Client: What is the target, and where does the binder sit on it?

Consultant: It is a SycD/LcrH family type III secretion chaperone from Sutterellaceae, possibly just one domain. The site combines a largely hydrophobic stretch near its N-terminus with a neighboring helical surface. All structures and outcomes here are computed, and none comes from an experiment.

Client: The target sequence is: MAQEGSLLLSNEQLRQLIAGLMDGQTVARVTGVSDETLESMYALAHGLYTSGSHHDAQVVFQALCVYNPNDYRFWMGLAGSRQALEQYAAAIDAYQMAAVSTQLSTPEPFLFAARCLLKLGRKDDAVIAIKALLKLGDSADPRHTEIHNKAKALLALLEKED

The starting design, an 89-residue minibinder, is: EPTEEELRAMPPSERSVAAIAMLLRRTQEISVEEGYPAERIAALLRFILRFFGVFLPDETFELLRQSPELPEELRELIRAAREVEEARR

Structure prediction before any mutation:
């Protein structure tokens, strides 16, 4: 919708954009940013993250989350970047958004959030998050089983320390 | 209210402030005209502010908050959006 070379949208363009957003369409859809463009941005952000450029990765992942808040990968990338920058409270918020983006279908964000809670000294909250994640996921998915096993091991360590 | 020509003549930071202020005001006016509930209009305006807050320098965001062309309710939304972004750092 935003056009090259123009600083202002027409009233008709703006009315259409408003209607789309009010109808629950993503920013990417209403502004005409293609899935291919978002995938290219994701590849860039992922490459920045894996190369250790966590500040820059955070910026690109944040933009991705704004364009499409329904993509699990974008929230997980944002959260991981914030965690690597030791911004643990902000990372937890992004892990929670990742969990919401899948309608709580995967336990993975909660395990990472629990680790961040421990870094903040919030042990009781970490235990609550771990116990909650053990009720999530699909036992037929080996990635969820792996997360559960890691969560059980962590819980055992935390309860032994008490 | 500046024309598009006047906007192009402005320094980049001043232009961004003026353009965003105009976008917010026009979005509010059109949303009221189209009959959306006030709570939904406020949510949309907060979303737009968050969107631009990702891409704007801090000083540009402060100039936007101080713009005399914005209604007070929009200035309050800008202040709230800035506080959320600062807390996330």
């Amino acid at each position: 919708m935003a056009q090259e070379g123009s600083l202002l949208l027409s009233n008709e363009q703006l009315r259409q954009l408003i209607a789309g957003l009010m109808d629950g369409q993503t920013v990417a859809r209403v502004t005409g940013v293609s899935d291919e463009t978002l995938e290219s941005m994701y590849a860039l952000a992922h490459g920045l993250y894996t190369s250790g450029s966590h500040h820059d990765a955070q910026v690109v992942f944040q933009a991705l989350c704004v364009y499409n808040p329904n993509d699990y990968r974008f929230w997980m990338g944002l959260a991981g970047s914030r965690q690597a920058l030791e911004q643990y409270a902000a990372a937890i918020d992004a892990y929670q958004m990742a969990a919401v983006s899948t309608q709580l279908s995967t336990p993975e964000p909660f395990l990472f959030a629990a680790r961040c809670l421990l870094k903040l000294g919030r042990k009781d909250d970490a235990v609550i998050a771990i116990k909650a994640l053990l009720k999530l996921g699909d036992s037929a998915d080996p990635r969820h089983t792996e997360i559960h096993n890691k969560a059980k091991a962590l819980l055992a360590l935390l309860e032994k320390e008490d | 209210e500046p024309t598009e020509e006047e906007l192009r003549a402005m320094p980049p930071s001043e232009r961004s402030v003026a353009a965003i202020a105009m976008l917010l005001r026009r979005t509010q006016e059109i949303s009221v005209e189209e009959g959306y509930p006030a709570e939904r209009i406020a949510a949309l305006l907060r979303f737009i502010l968050r969107f631009f807050g990702v891409f704007l320098p801090d000083e540009t965001f402060e100039l936007l908050r101080q713009s005399p062309e914005l209604p007070e309710e929009l200035r309050e939304l800008i202040r709230a959006a800035r506080e959320v972004e600062e807390a996330r750092r």

Each mutant is compared with the best design so far, the reference. What does Arg88Asn do in the binder's fifth helix?

Consultant: Arg88 has no lasting contact with the target. Predicted binding is unchanged, and asparagine finds no partner either, so the starting design remains the reference.

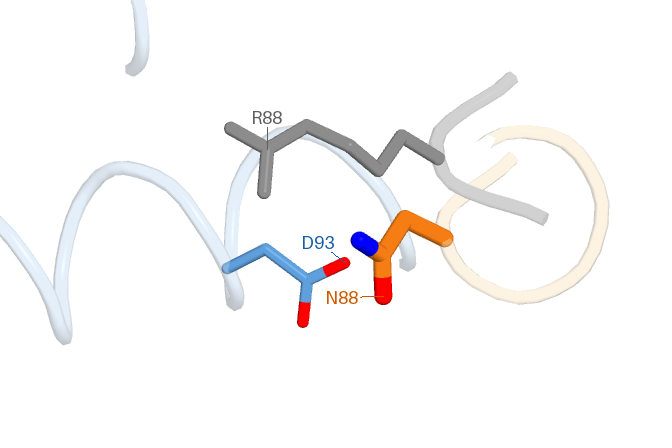
Arg88Asn near target Asp93, with the old side chain gray, the new one orange and target residues blue. Only one of the repeated predictions is pictured each time, with dashes for its possible hydrogen bonds; the description keeps to bonds found in a majority of the models.

Client: What about Glu34Asp, in helix 2?

Consultant: Glu34 lies against target Arg15 and forms a salt bridge with it. The replacement is predicted to be harmless. Aspartate keeps both interactions, so a shorter acid seems to serve equally well, but it is not adopted.

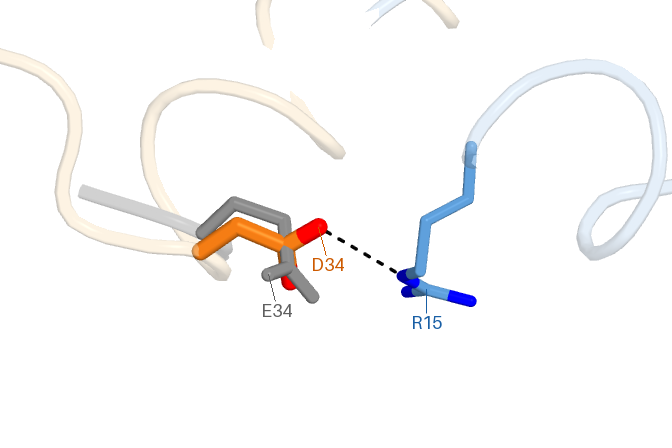
Glu34Asp beside target Arg15.

Client: And Arg50Met, in helix 3?

Consultant: Arg50 makes no consistent contact. The mutant is about level with the reference by the score. Met50 reaches target Met97, but this nonpolar contact apparently adds little, and arginine stays.

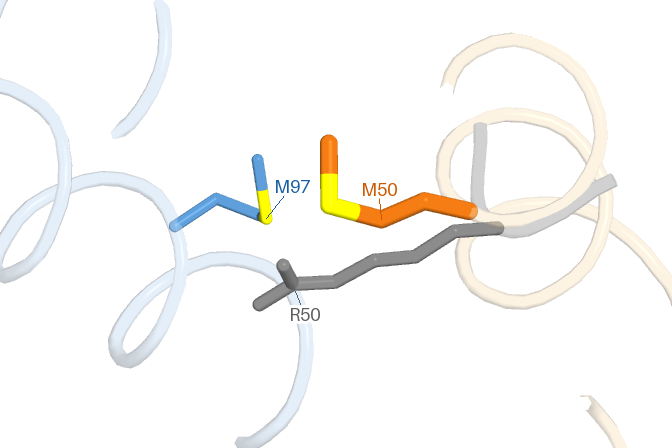
Arg50Met near target Met97.

Client: What happens with Arg26Phe, in helix 2?

Consultant: Arg26 hydrogen-bonds to the target's Leu9 backbone and to Asn11, and rests against Leu14. The replacement is predicted to impair binding and is dropped. The mutant has no reliable placement on the target, so its contacts are unknown. A phenyl ring cannot donate arginine's hydrogen bonds, which may explain the loss.

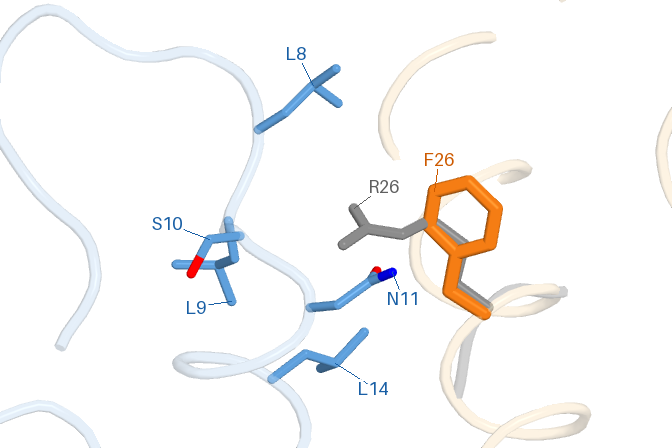
Arg26Phe overlaid on the reference pose, by target Leu8, Leu9, Ser10, Asn11 and Leu14.

Client: How does Glu33Gln fare, along the same helix?

Consultant: Glu33 forms a salt bridge with target Arg15. Predicted binding is essentially the same, and the reference stands. Glutamine gives up that contact, which suggests it is dispensable, perhaps because binder Glu34 also pairs with Arg15.

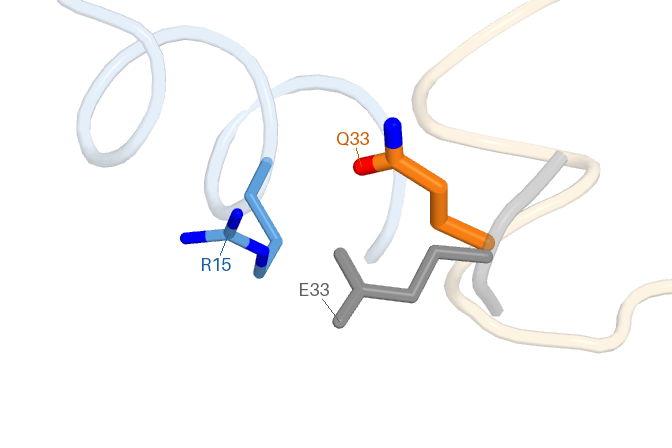
Glu33Gln near target Arg15.

Client: Suppose Thr27Val, Phe51Trp and Arg88Lys come together?

Consultant: Thr27, in helix 2, touches target Ile18. Phe51, in helix 3, touches target Val66, and Arg88 is free. The combination is neither superior nor inferior by the score and is set aside. Val27 keeps Ile18, Trp51 spreads over Cys65, Val66 and Pro69, and Lys88 pairs with Asp93, while binder Leu23 loses target Leu14. Gains and losses may cancel, but they cannot be separated here.

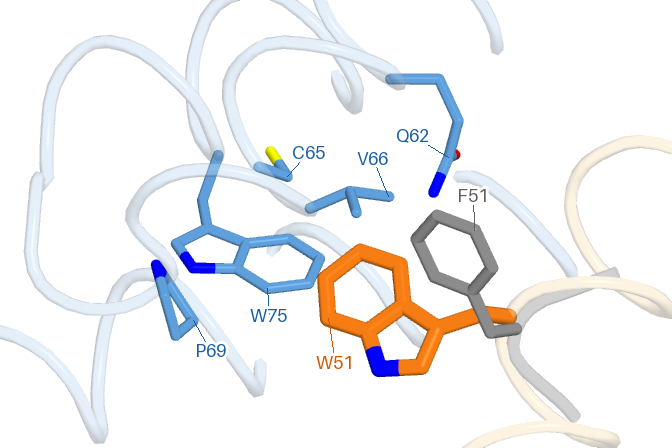
Phe51Trp among target Gln62, Cys65, Val66, Pro69 and Trp75.

Client: And Phe51Trp alone?

Consultant: Again the starting point is Phe51 against target Val66. Predicted binding is unchanged, so phenylalanine stays. This time the tryptophan meets the target's Val27 instead. Its differing placements hint that the larger ring has no single snug fit.

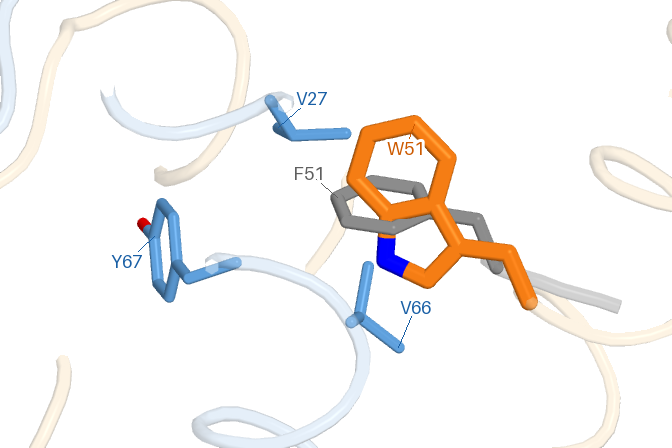
Phe51Trp with target Val27, Val66 and Tyr67.

Client: What about Phe51Met?

Consultant: This swaps the ring on target Val66 for an unbranched chain. It is expected to enhance affinity, and the mutant becomes the reference. Met51 keeps Val66 and adds Cys65 and Trp75. Flexible methionine probably follows this nonpolar surface more closely than either rigid ring.

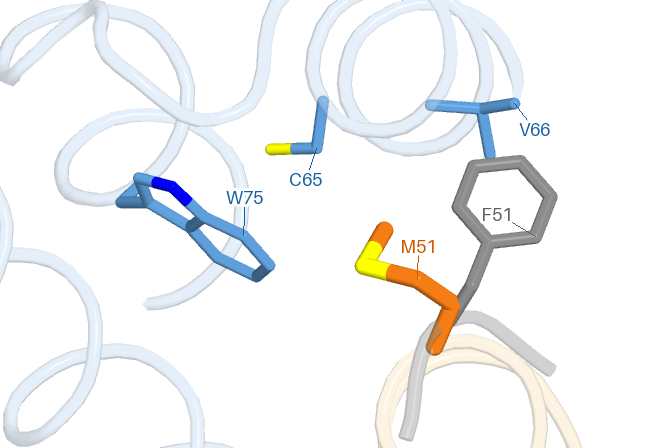
Phe51Met against target Cys65, Val66 and Trp75.

Client: What does Arg88His do on that background?

Consultant: In this reference, Arg88 has a backbone hydrogen bond with target Arg122. The replacement is predicted to be harmless, though it is not kept. Histidine only grazes Gln96 and Arg122, consistent with a peripheral position.

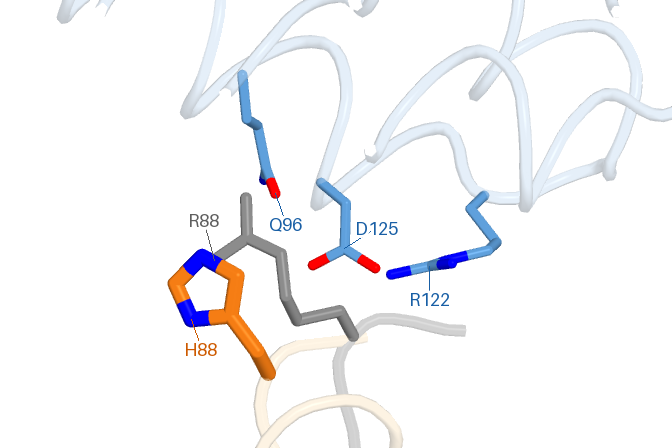
Arg88His near target Gln96, Arg122 and Asp125.

Client: How about Phe55Leu, in helix 3?

Consultant: Phe55 leans on target Gln62. Predicted binding is improved, making this the new reference. Leu55 keeps that contact, adds a backbone hydrogen bond with Gln62 and touches Trp75. Binder Met51 trades Cys65 for Pro69, and binder Val54 reaches Met97, although Arg26 loses Asn11 and Leu14. The smaller side chain may let helix 3 settle more closely.

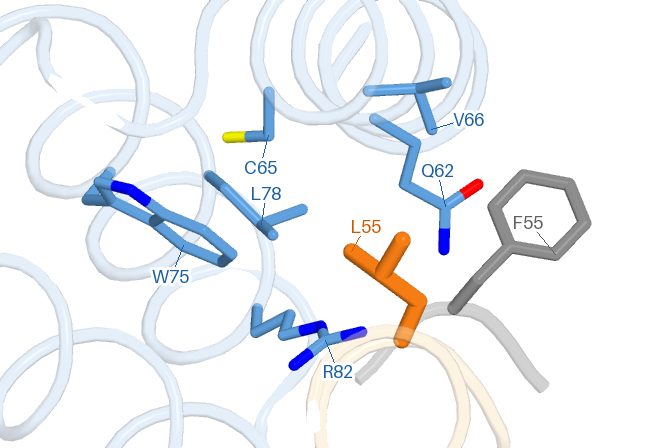
Phe55Leu among target Gln62, Cys65, Val66, Trp75, Leu78 and Arg82.

Client: What comes of Glu1Met, Arg8Glu and Leu49Phe together?

Consultant: Glu1 at the N-terminus and Leu49 in helix 3 have no regular contacts, while Arg8 in helix 1 hydrogen-bonds to the backbone of target Gly5. The mutant is superior by the score, and all three replacements carry forward. None of the new residues holds a contact. Binder Glu4 lets go of Ser6 and Leu7, while Arg26 regains Asn11 and Leu14. These contacts do not clearly explain the gain, and no single replacement can be credited.

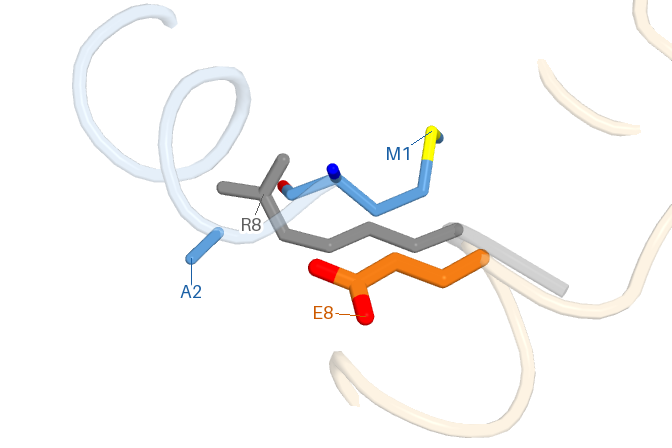
Arg8Glu near target Met1 and Ala2.

Client: And Glu4Asp with Ala19Ile and Thr27Ile?

Consultant: Glu4 in helix 1 and Ala19 in helix 2 are now unengaged, and Thr27 touches target Ile18. Together they leave predicted binding unchanged, and the reference holds. Asp4 hydrogen-bonds to Ser6, Ile19 brushes Leu8 and Ile27 stays on Ile18, but binder Leu44 loses Ile18. Position 27 seems to accept several beta-branched side chains, at least in these combinations.

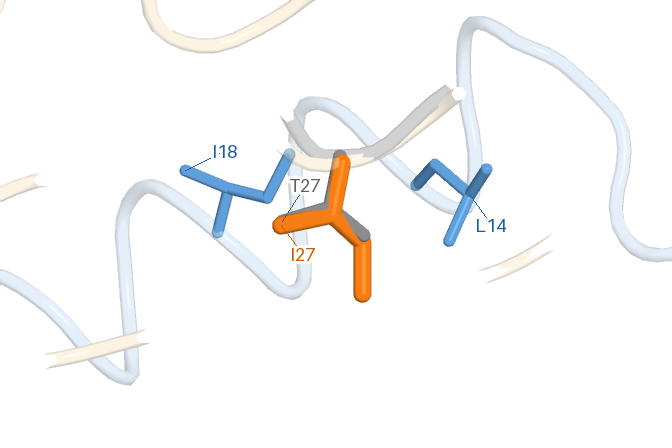
Thr27Ile beside target Leu14 and Ile18.

Client: What does Val54Pro do in helix 3?

Consultant: Val54 sits against target Trp75, Asp93 and Met97, with a backbone hydrogen bond to Arg82. The replacement is expected to reduce affinity sharply and is rejected. The binder shifts, and proline retains only Asp93. Binder Met51 loses Pro69 and Leu55 loses its hydrogen bond with Gln62, despite some new contacts elsewhere. Proline cannot donate a helical backbone hydrogen bond, so it probably distorts this segment as well as removing valine's packing.

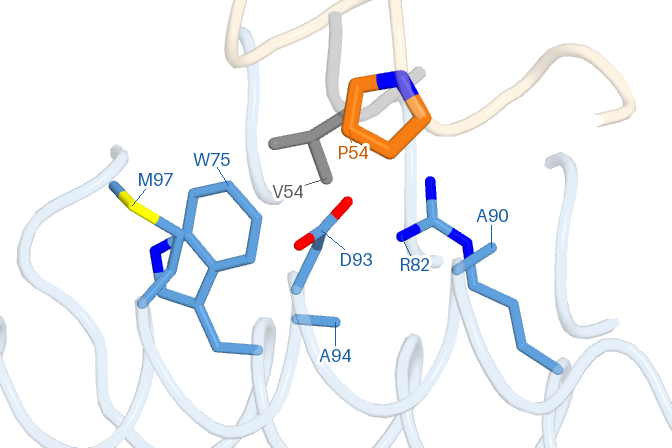
Val54Pro by target Trp75, Arg82, Ala90, Asp93, Ala94 and Met97.

Client: What about Glu85Arg, in helix 5?

Consultant: Glu85 has no persistent partner on the target. The charge reversal is predicted to be neutral and is not retained. Arginine has no partner either, so the charge here appears to matter little.

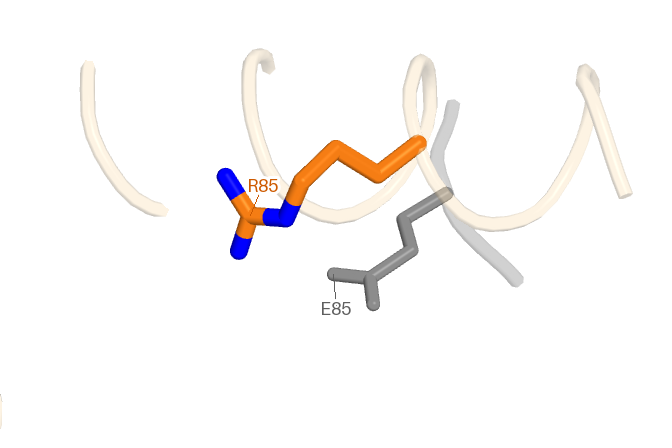
Glu85Arg, with no target residue close enough to be drawn.

Client: And Tyr36Gln, in the loop between helices 2 and 3?

Consultant: Tyr36 lies on target Met22. The mutant is far inferior by the score, so tyrosine stays. No trustworthy pose emerges, which leaves the reason uncertain. Polar glutamine is probably a poor substitute for a ring covering methionine, and the ring may also support the binder's own loop.

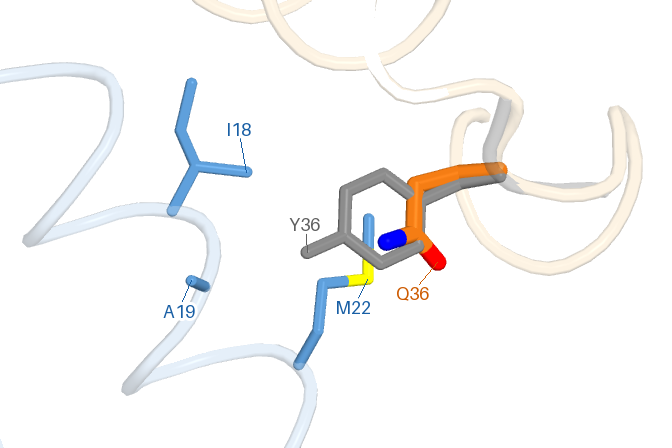
Tyr36Gln overlaid on the reference pose, near target Ile18, Ala19 and Met22.

Client: What about Met22Asn, at the binder's own position 22?

Consultant: This helix 2 methionine touches target Leu8 in the starting design but has no stable contact in the reference. Predicted binding is unchanged, and methionine stays. Asparagine is also unengaged, and binder Leu44 loses target Ile18 without evident cost.

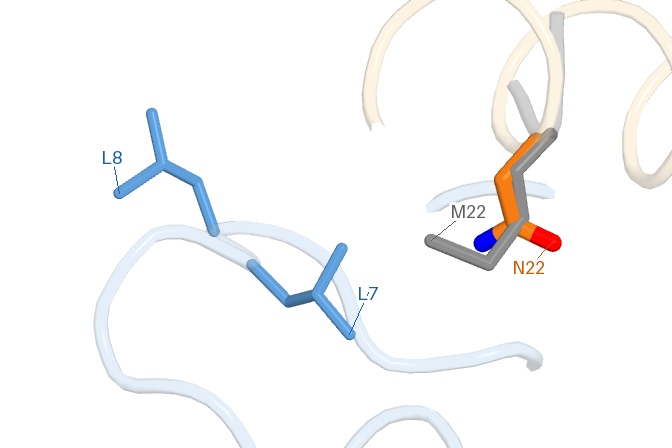
Binder Met22Asn near target Leu7 and Leu8.

Client: Which design is best overall?

Consultant: The one carrying Glu1Met, Arg8Glu, Leu49Phe, Phe51Met and Phe55Leu. It is far superior to the start by the score, and its interface is predicted with confidence.

Its sequence is: MPTEEELEAMPPSERSVAAIAMLLRRTQEISVEEGYPAERIAALLRFIFRMFGVLLPDETFELLRQSPELPEELRELIRAAREVEEARR

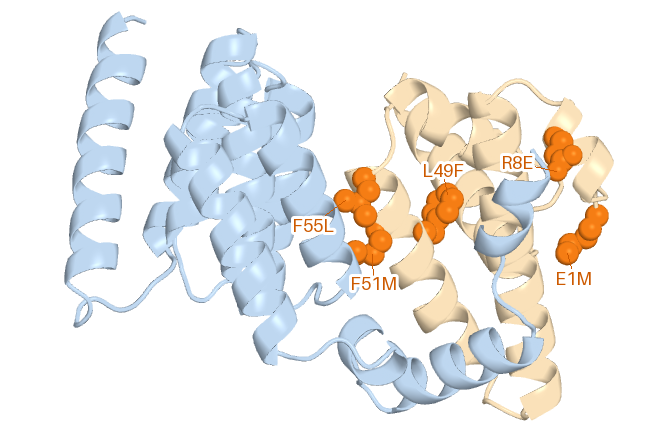
The whole final complex, with the target pale blue, the binder pale orange and side chains that differ from the start as orange spheres.

Client: So what does this target want from a binder?

Consultant: The predictions favor nonpolar cover for the target's Leu14, Ile18, Leu21 and Met22, supplied by binder Leu23, Thr27, Ile30, Leu44 and the ring of Tyr36. Polar contacts border that patch. Binder Arg26 donates hydrogen bonds to the Leu9 backbone and Asn11, Arg40 bonds to the Met22 backbone, and either acid at position 34 pairs with Arg15.

Around target Gln62, Pro69, Trp75 and Met97, they favor an undistorted helix 3 with moderately sized, nonaromatic side chains: methionine at 51, valine at 54 and leucine at 55. They argue against phenylalanine at 26 and, more strongly, glutamine at 36 or proline at 54. The replacements tried at binder positions 22, 33, 50, 85 and 88 make little predicted difference, so an added contact at the rim is not enough reason to expect tighter binding.